# Substitutions in an antibody Fv against a Mos1 transposase HTH domain-containing protein

The target is the Mos1 transposase HTH domain-containing protein of Rhynchophorus ferrugineus.

Target sequence (residues unprefixed): MDKKEFRVLIKYCFVKGKNTVQAKTWLDAEFPDTTPGKSTIKYWYAKFTRGDMSTEDGERSGRPKEVFTEKNI

Starting Fv (heavy chain H:, light chain L:, each numbered sequentially): VH: EVQLVESGGGVVQPGGSLRLSCAASGFTFKKYDMHWVRQAPGKGLEWVSVINVIINKIYYADSVKGRFSISRDDSKNSLYLQMNSLRTEDTALYYCAKSSRPVDDDGYYDPSAMDVWGQGTTVTVSS VL: QSVLTQPPSASGTPGQRVTISCSGSSSNIGSDYVNWYQQLPGTAPKLLIYSNNKRPSGVPDRFSGSKSGTSASLAISGLQSEDEADYYCAALDDNDNIVFGGGTKLTVL

A model of the two together, with the target as the first chain:
């Protein structure tokens, strides 16, 4: 499974209403030893939660627009 | 050249407070997760806290929760650690660390990869 | 005590290959990425390996990382005297905390 294909599967899990734990569990069962780490799944879920449903990495680096900082303290 | 310079360390009594600062330069500060990591004399590394700008959350090690507060000022390229209710076991060299870029060429996000570290600032908590 | 377990020491002679193990659990190494840090005496840690097996720019290819199940390994081939340092593995856990191994002091004989 190529990395871009995993992003589409992560998006599928998100759209189906799986949380990140459920997504990791399902993907690990389907693709033993090749599923991305839970941190990568959380990264894509955070992006999708913001309404950015693209799975493209832009210039192949995955440079999202400025990531929200809740506040400077 | 990417640089991180910590300051604000010192000697305090138990129950005291200190505020550490980390001045950053050479990169777009606001785009990167920033960490505090400490090392007690003669001991190993212990992660303290992160401001995760990618996931938009702040996390603390259990040992410091409720006593330490991490913050950043993106206009000053500065990271801070407010340390309250200090204990002798908080005695350590405190490092500021910058995460690597958020997503690598393989599409992996690894928030635990810290590619630039400062020199550290020493905190001593003793009676 | 450390969530990730490393041998406290390792040794080798110049030119040899040395491995340093790191044992964790399904909640850290088993479900996320492993990093390795080198700490030379009196200096800050340096990122040596990230994302299980990738080298940052400037790290020689004689350093390599691997991961299997809940364990990881750092290999140093062609051992040199400047490799004498403390080595730490690290991973993210289920609470989004970074956990370090206890460190391995590598001595070059």
């Amino acid at each position: 499974m190529d990395k871009k294909e995993f992003r589409v599967l992560i998006k599928y899990c998100f759209v189906k209403g799986k949380n990140t734990v459920q997504a990791k569990t399902w993907l690990d069962a389907e693709f033993p030893d090749t599923t991305p780490g839970k941190s990568t799944i959380k990264y894509w879920y955070a992006k999708f939660t913001r309404g950015d449903m693209s799975t493209e990495d832009g210039e192949r680096s995955g440079r999202p627009k400025e990531v929200f900082t809740e506040k400077n303290i | 050249e990417v640089q991180l310079v910590e300051s604000g360390g010192g000697v305090v009594q138990p129950g005291g407070s200190l505020r550490l600062s980390c001045a950053a330069s050479g990169f777009t500060f606001k785009k990167y997760d920033m960490h505090w990591v400490r090392q007690a004399p003669g001991k190993g590394l212990e992660w303290v806290s992160v401001i995760n700008v990618i996931i938009n959350k702040i996390y603390y090690a259990d040992s410091v929760k409720g006593r330490f507060s991490i913050s950043r000022d993106d206009s000053k390229n500065s990271l801070y650690l407010q340390m309250n209710s200090l204990r002798t076991e908080d005695t350590a060299l405190y490092y500021c660390a910058k995460s690597s870029r958020p997503v690598d060429d393989d599409g992996y996000y690894d928030p635990s990869a810290m590619d630039v570290w400062g020199q550290g600032t020493t905190v001593t908590v003793s009676s | 005590q450390s969530v990730l377990t490393q041998p406290p020491s390792a040794s080798g002679t110049p030119g040899q290959r040395v491995t340093i193990s790191c044992s964790g659990s399904s909640s850290n190494i088993g479900s996320d990425y492993v990093n390795w840090y080198q700490q030379l005496p009196g200096t800050a840690p340096k990122l040596l390996i990230y994302s299980n097996n990738k080298r940052p720019s400037g790290v020689p290819d004689r350093f390599s990382g691997s991961k299997s199940g809940t364990s990881a390994s750092l290999a140093i081939s062609g051992l040199q005297s400047e490799d004498e340092a403390d080595y730490y593995c690290a991973a993210l856990d289920d609470n989004d905390n970074i956990v370090f191994g206890g460190g391995t002091k590598l001595t070059v004989l």

All structures and changes in binding here come from prediction, not measurement.

## Valine in place of L:Leu92, glutamine in place of L:Asp94

Problem: Can these CDR-L3 substitutions be regarded as beneficial?

Solution: Yes, predicted binding improves, and this mutant becomes the parent sequence. L:Val92 gains a backbone hydrogen bond to target Lys38, which leucine only brushed. L:Gln94 gives up a salt bridge to that lysine, but the pose shifts and L:Asp32 forms one, perhaps compensating. Neither substitution can be credited alone.

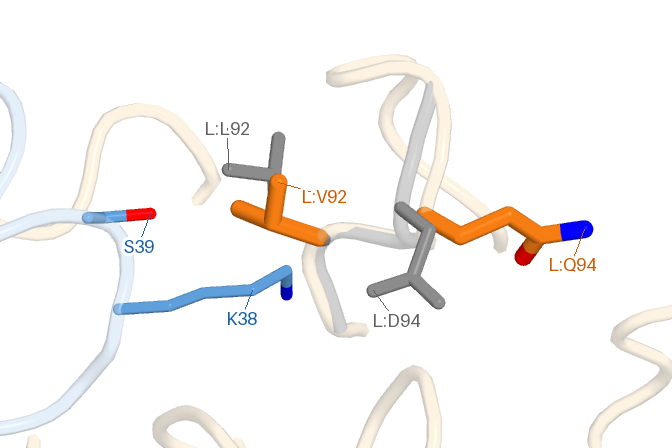
Valine in place of L:Leu92 and glutamine in place of L:Asp94 near Lys38 and Ser39, with old side chains gray, new ones orange and target residues blue. In every panel, a dashed line is a polar contact in that particular model; the discussion ignores those that don't recur across predictions.

## Serine in place of H:Asn56, phenylalanine in place of L:Tyr50

Problem: Is this mutant a tighter or looser binder than the parent sequence?

Solution: Neither; predicted affinity is similar, so the parent sequence stays. Position H:56 in CDR-H2 has no lasting contact either way. Framework L:Tyr50 rests against target Pro64, whereas phenylalanine grazes Glu66 in a shifted pose, suggesting that the proline contact is dispensable.

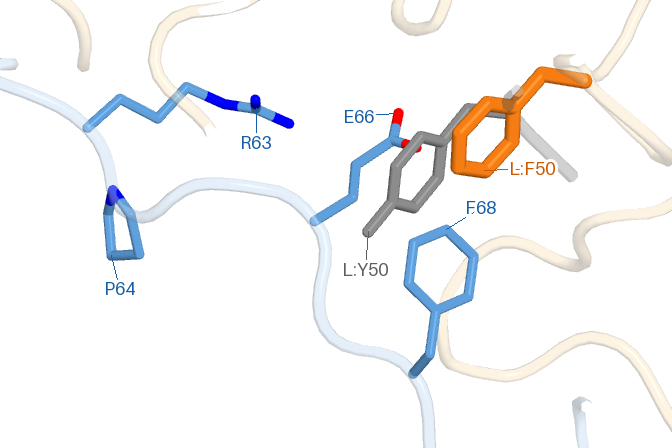
Phenylalanine in place of L:Tyr50, with target Arg63, Pro64, Glu66 and Phe68.

## Phenylalanine in place of H:Val103, leucine in place of H:Tyr109

Problem: If these CDR-H3 substitutions were made, would binding suffer?

Solution: Yes, predicted binding falls, and both are dropped. H:Leu109 keeps the backbone hydrogen bond to target Thr40 but loses tyrosine's packing against Ser39 and Tyr43, a plausible cause. Position H:103 makes only glancing contacts before and after.

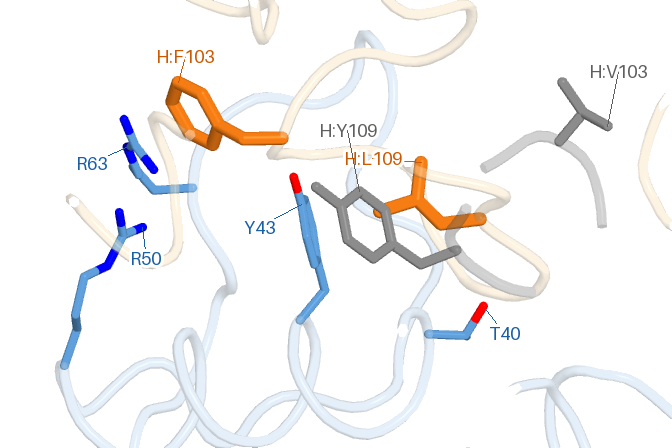
Phenylalanine in place of H:Val103 and leucine in place of H:Tyr109, with target Thr40, Tyr43, Arg50 and Arg63.

## Tyrosine in place of L:Ser27, arginine in place of L:Tyr33

Problem: Is this CDR-L1 pair worth making?

Solution: Probably not; binding is predicted to weaken, so the parent sequence stays. L:Ser27's backbone hydrogen bond to target Lys38 disappears, as do L:Tyr33's packing and hydrogen bond at Gly37. Neither replacement finds a stable partner. A flat ring may suit glycine's exposed backbone better than a flexible, charged chain.

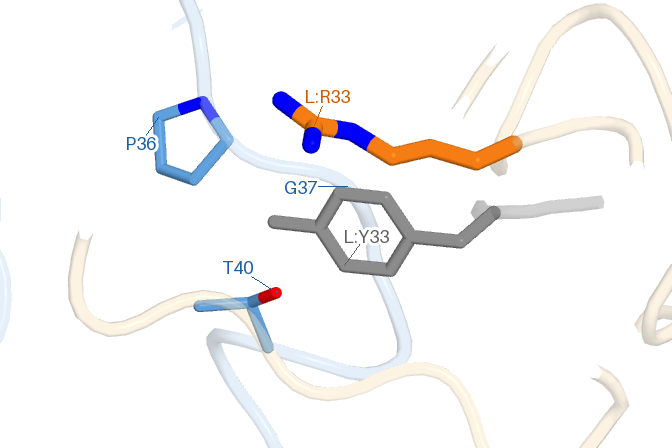
Arginine in place of L:Tyr33, with target Pro36, Gly37 and Thr40.

## Arginine in place of H:Ser100

Problem: Would this CDR-H3 substitution make binding worse or better?

Solution: Better, by prediction, and the mutant becomes the parent sequence. Serine lies against target Pro64, while arginine holds no lasting contact. The benefit seems indirect: the pose shifts, and neighbouring H:Arg101 gains a salt bridge to target Glu59.

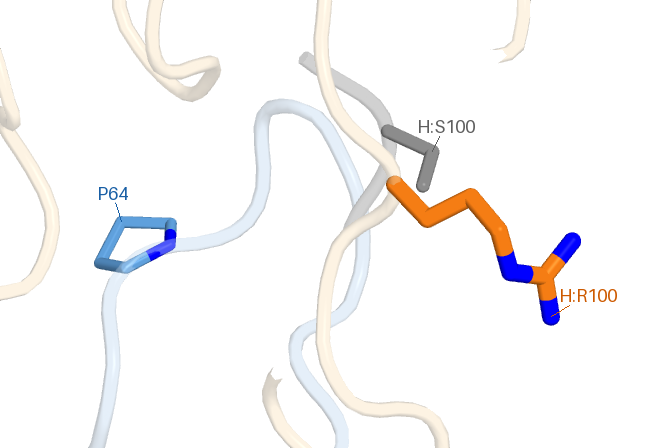
Arginine in place of H:Ser100, with target Pro64.

## Alanine in place of H:Val103, aspartate in place of L:Gln94

Problem: Can this pair in CDR-H3 and CDR-L3 be considered beneficial?

Solution: No, it is predicted to be inconsequential and is not kept. Aspartate restores the salt bridge to target Lys38, while alanine, like valine, only skims the loop around Asp57. Hydrogen bonds from H:Ile54 to Arg50 and L:Tyr33 to Thr40 are lost.

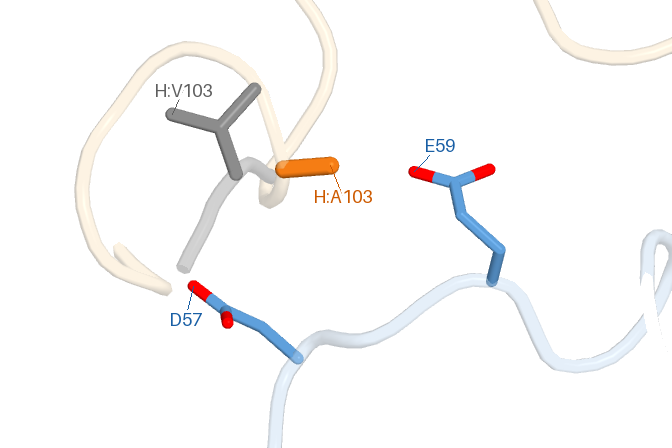
Alanine in place of H:Val103, with target Asp57 and Glu59.

## Alanine in place of H:Val103

Problem: With this substitution alone, is binding tighter or looser?

Solution: Neither; computed affinity roughly matches the parent sequence, which stays. Alanine grazes target Asp57, Glu59 and Ser61, and the same two hydrogen bonds vanish. Valine apparently contributes little, as did the previous mutant's restored salt bridge.

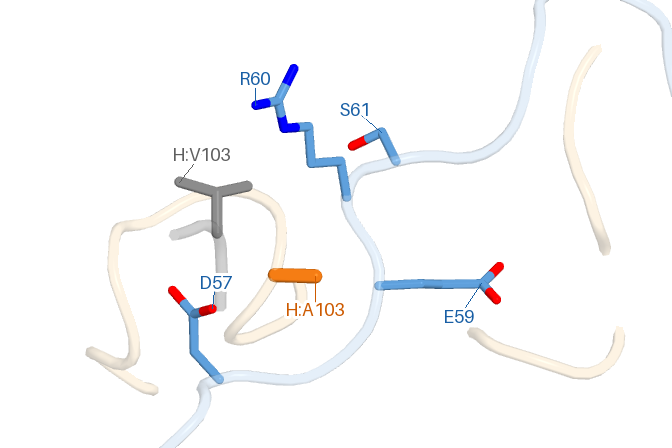
Alanine in place of H:Val103, with target Asp57, Glu59, Arg60 and Ser61.

## Methionine in place of L:Ser27

Problem: Would binding suffer from this CDR-L1 substitution?

Solution: No, it is expected to hold steady, and serine is retained. The backbone hydrogen bond to target Lys38 fades to a light touch without evident cost. This hints that losing L:Tyr33 mattered more in the earlier CDR-L1 pair, though tyrosine at L:27 could behave differently from methionine.

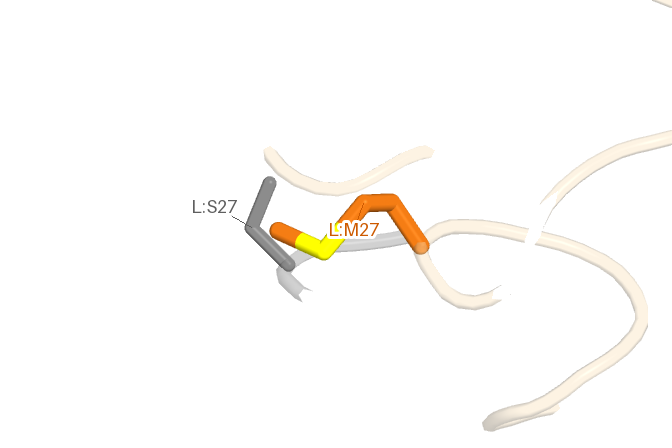
Methionine in place of L:Ser27, with no target residue near enough to draw.

## Aspartate in place of L:Gln94, threonine in place of L:Ile98

Problem: Are these CDR-L3 substitutions worth it?

Solution: Probably, yes. A gain is predicted, and both enter the parent sequence. Aspartate recovers its salt bridge to target Lys38, while L:Asp32 loses its own and L:Val92 loses its hydrogen bond. Elsewhere, L:Ser31 gains a hydrogen bond to Lys38, H:Tyr108 meets Phe6 and H:Pro111 meets Ser39. Neither residue at L:98 has a lasting contact. Since aspartate brought no gain earlier, threonine may help indirectly, but it is untested alone.

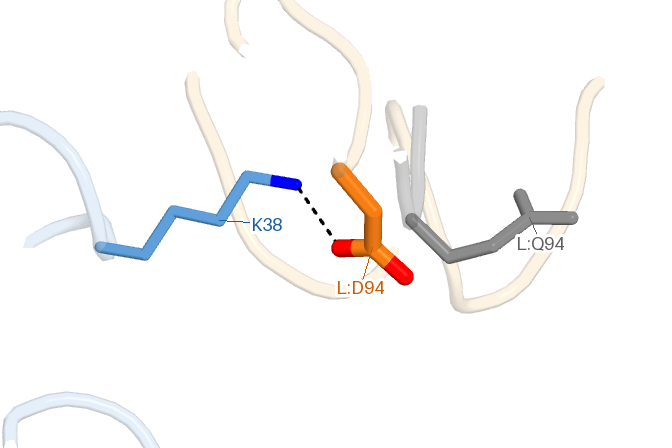
Aspartate in place of L:Gln94, with target Lys38.

## Leucine in place of H:Tyr109

Problem: On its own, would this CDR-H3 substitution make binding worse or better?

Solution: Far worse, by prediction, so tyrosine stays. The backbone bond to target Thr40 again survives while packing against Ser39 and Tyr43 goes. The pose shifts, and H:Asp106 loses its bonds to Lys3 and Arg7. Leucine apparently cannot replace a broad aromatic ring against this helix.

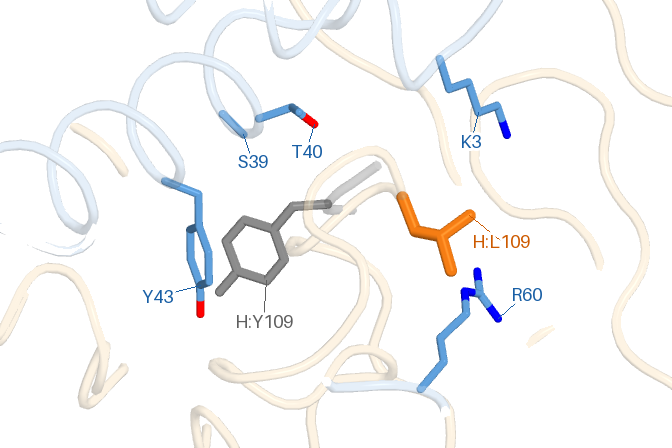
Leucine in place of H:Tyr109, with target Lys3, Ser39, Thr40, Tyr43 and Arg60.

## Tyrosine in place of L:Asp32, threonine in place of L:Asp93

Problem: Can this pair in CDR-L1 and CDR-L3 be called beneficial?

Solution: No, it is predicted to be highly detrimental and is dropped. Tyrosine still lies against target Lys38 and Ser39, but trades aspartate's hydrogen bonds to Ser39 for bonding to Lys42. Threonine loses the backbone bond to Lys38. Removing negative charge beside these lysines probably hurts, though the two effects cannot be separated.

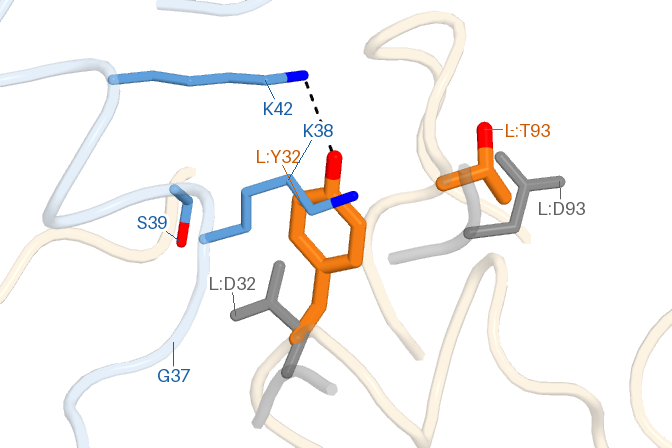
Tyrosine in place of L:Asp32 and threonine in place of L:Asp93, with target Gly37, Lys38, Ser39 and Lys42.

## Asparagine in place of H:Arg101, leucine in place of L:Asp93

Problem: Does this mutant bind more tightly or more loosely?

Solution: More loosely, as modelled, so the parent sequence stays. In CDR-L3, leucine loses aspartate's backbone hydrogen bond to target Lys38, and L:Ser31 also loses a bond to that lysine. In CDR-H3, H:Arg101 has no stable contact in this parent sequence, nor does asparagine. Either substitution could be responsible.

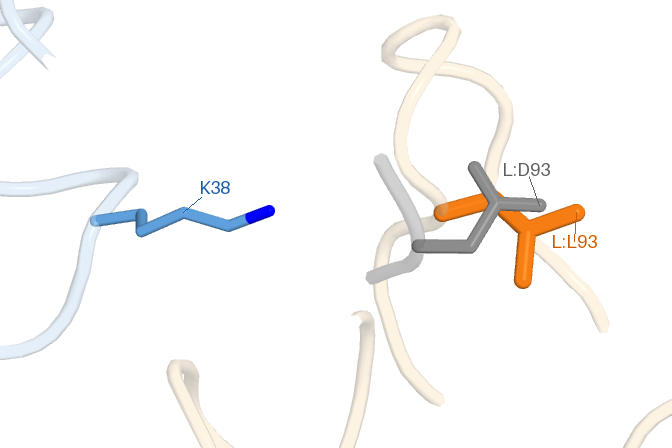
Leucine in place of L:Asp93, with target Lys38.

## Glutamine in place of L:Asn97

Problem: If this CDR-L3 substitution were made, would binding suffer?

Solution: No, predicted binding holds steady, and asparagine is retained. Neither amide engages the target consistently, so the extra length probably matters little.

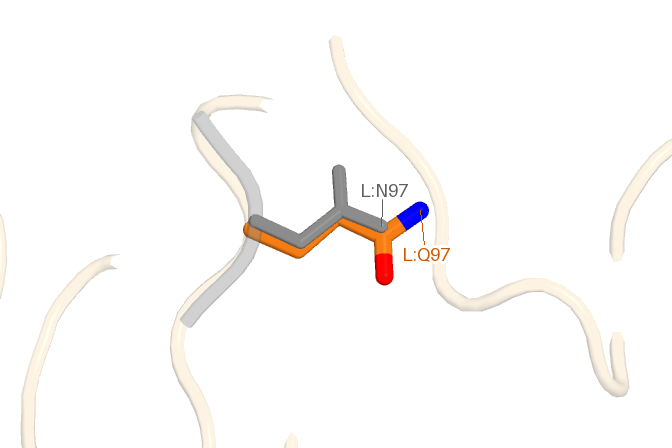
Glutamine in place of L:Asn97, with no target residue near enough to draw.

## Asparagine in place of H:Arg101

Problem: Is this CDR-H3 substitution worthwhile by itself?

Solution: Probably not; predicted binding falls sharply, and arginine stays. Direct contacts do not explain this, as neither residue holds one. The pose shifts and H:Pro102 and H:Ile55 leave target Tyr43 and Ala46, respectively, so arginine may support the loop's shape. The earlier paired loss therefore cannot be pinned on L:Leu93.

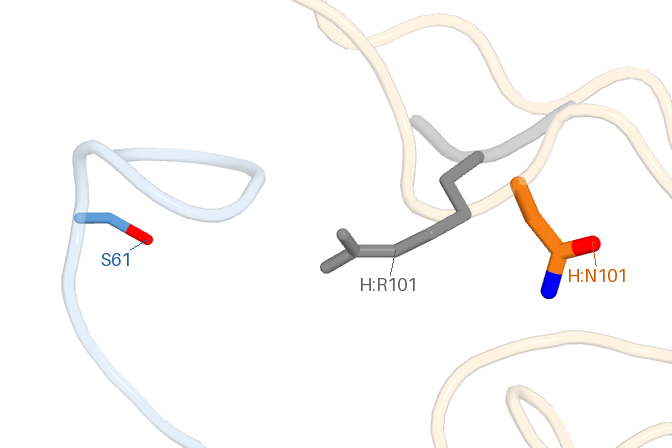
Asparagine in place of H:Arg101, with target Ser61.

## Isoleucine in place of H:Pro102

Problem: Would this CDR-H3 mutant bind worse or better?

Solution: Much worse, by prediction, so proline stays. Proline nestles against target Tyr43, whereas isoleucine finds no lasting contact. H:Val103 moves onto Tyr43, but H:Asp106 loses its bond to Arg7 and H:Tyr108 leaves Phe6. Proline's rigid ring probably both packs and positions the loop.

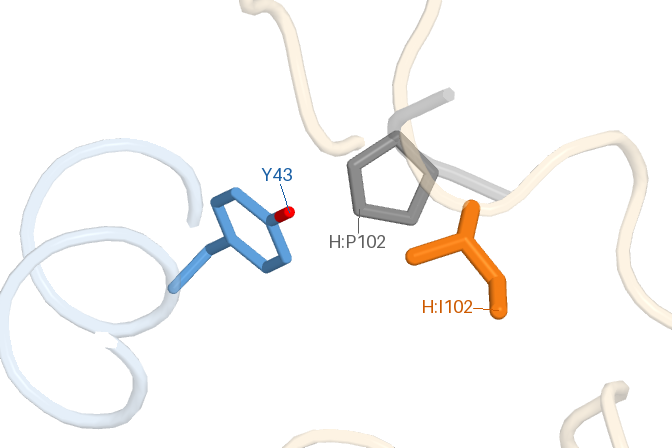
Isoleucine in place of H:Pro102, with target Tyr43.

## The resulting design

The best design carries arginine in place of H:Ser100, valine in place of L:Leu92 and threonine in place of L:Ile98, with L:Asp94 restored. It is predicted to bind far better than the starting Fv.

Final sequence: VH: EVQLVESGGGVVQPGGSLRLSCAASGFTFKKYDMHWVRQAPGKGLEWVSVINVIINKIYYADSVKGRFSISRDDSKNSLYLQMNSLRTEDTALYYCAKSRRPVDDDGYYDPSAMDVWGQGTTVTVSS VL: QSVLTQPPSASGTPGQRVTISCSGSSSNIGSDYVNWYQQLPGTAPKLLIYSNNKRPSGVPDRFSGSKSGTSASLAISGLQSEDEADYYCAAVDDNDNTVFGGGTKLTVL

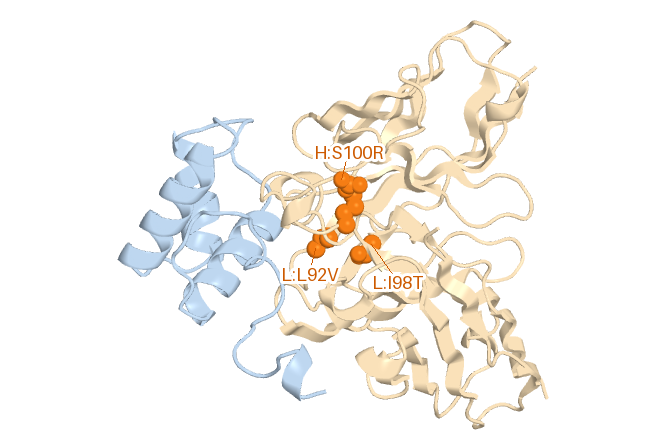
The final complex, with the target pale blue, the binder pale orange and side chains that differ from the start as orange spheres.

## What this target wants

Against the target helix bearing Ser39 and Tyr43, the predictions favor rings: tyrosine at H:109 and proline at H:102. Nearby, H:Asp106 pairs with Lys3, and H:Tyr108 covers Lys3, Phe6 and Pro36. Arginine is favored at H:100 and H:101, apparently for indirect reasons.

Around target Lys38, the predictions favor an acidic, hydrogen-bonding light chain, although the evidence comes mostly from paired substitutions. L:Asp32 bonds to Ser39, L:Ser31, L:Asp93 and L:Asp94 hold Lys38, L:Asp96 pairs with Lys42, and L:Tyr33 covers Gly37.

Designs are expected to fare best if they avoid swapping those CDR-H3 rings for branched aliphatic chains, stripping several aspartates from around Lys38, or assuming that a loop residue without contacts is free to change.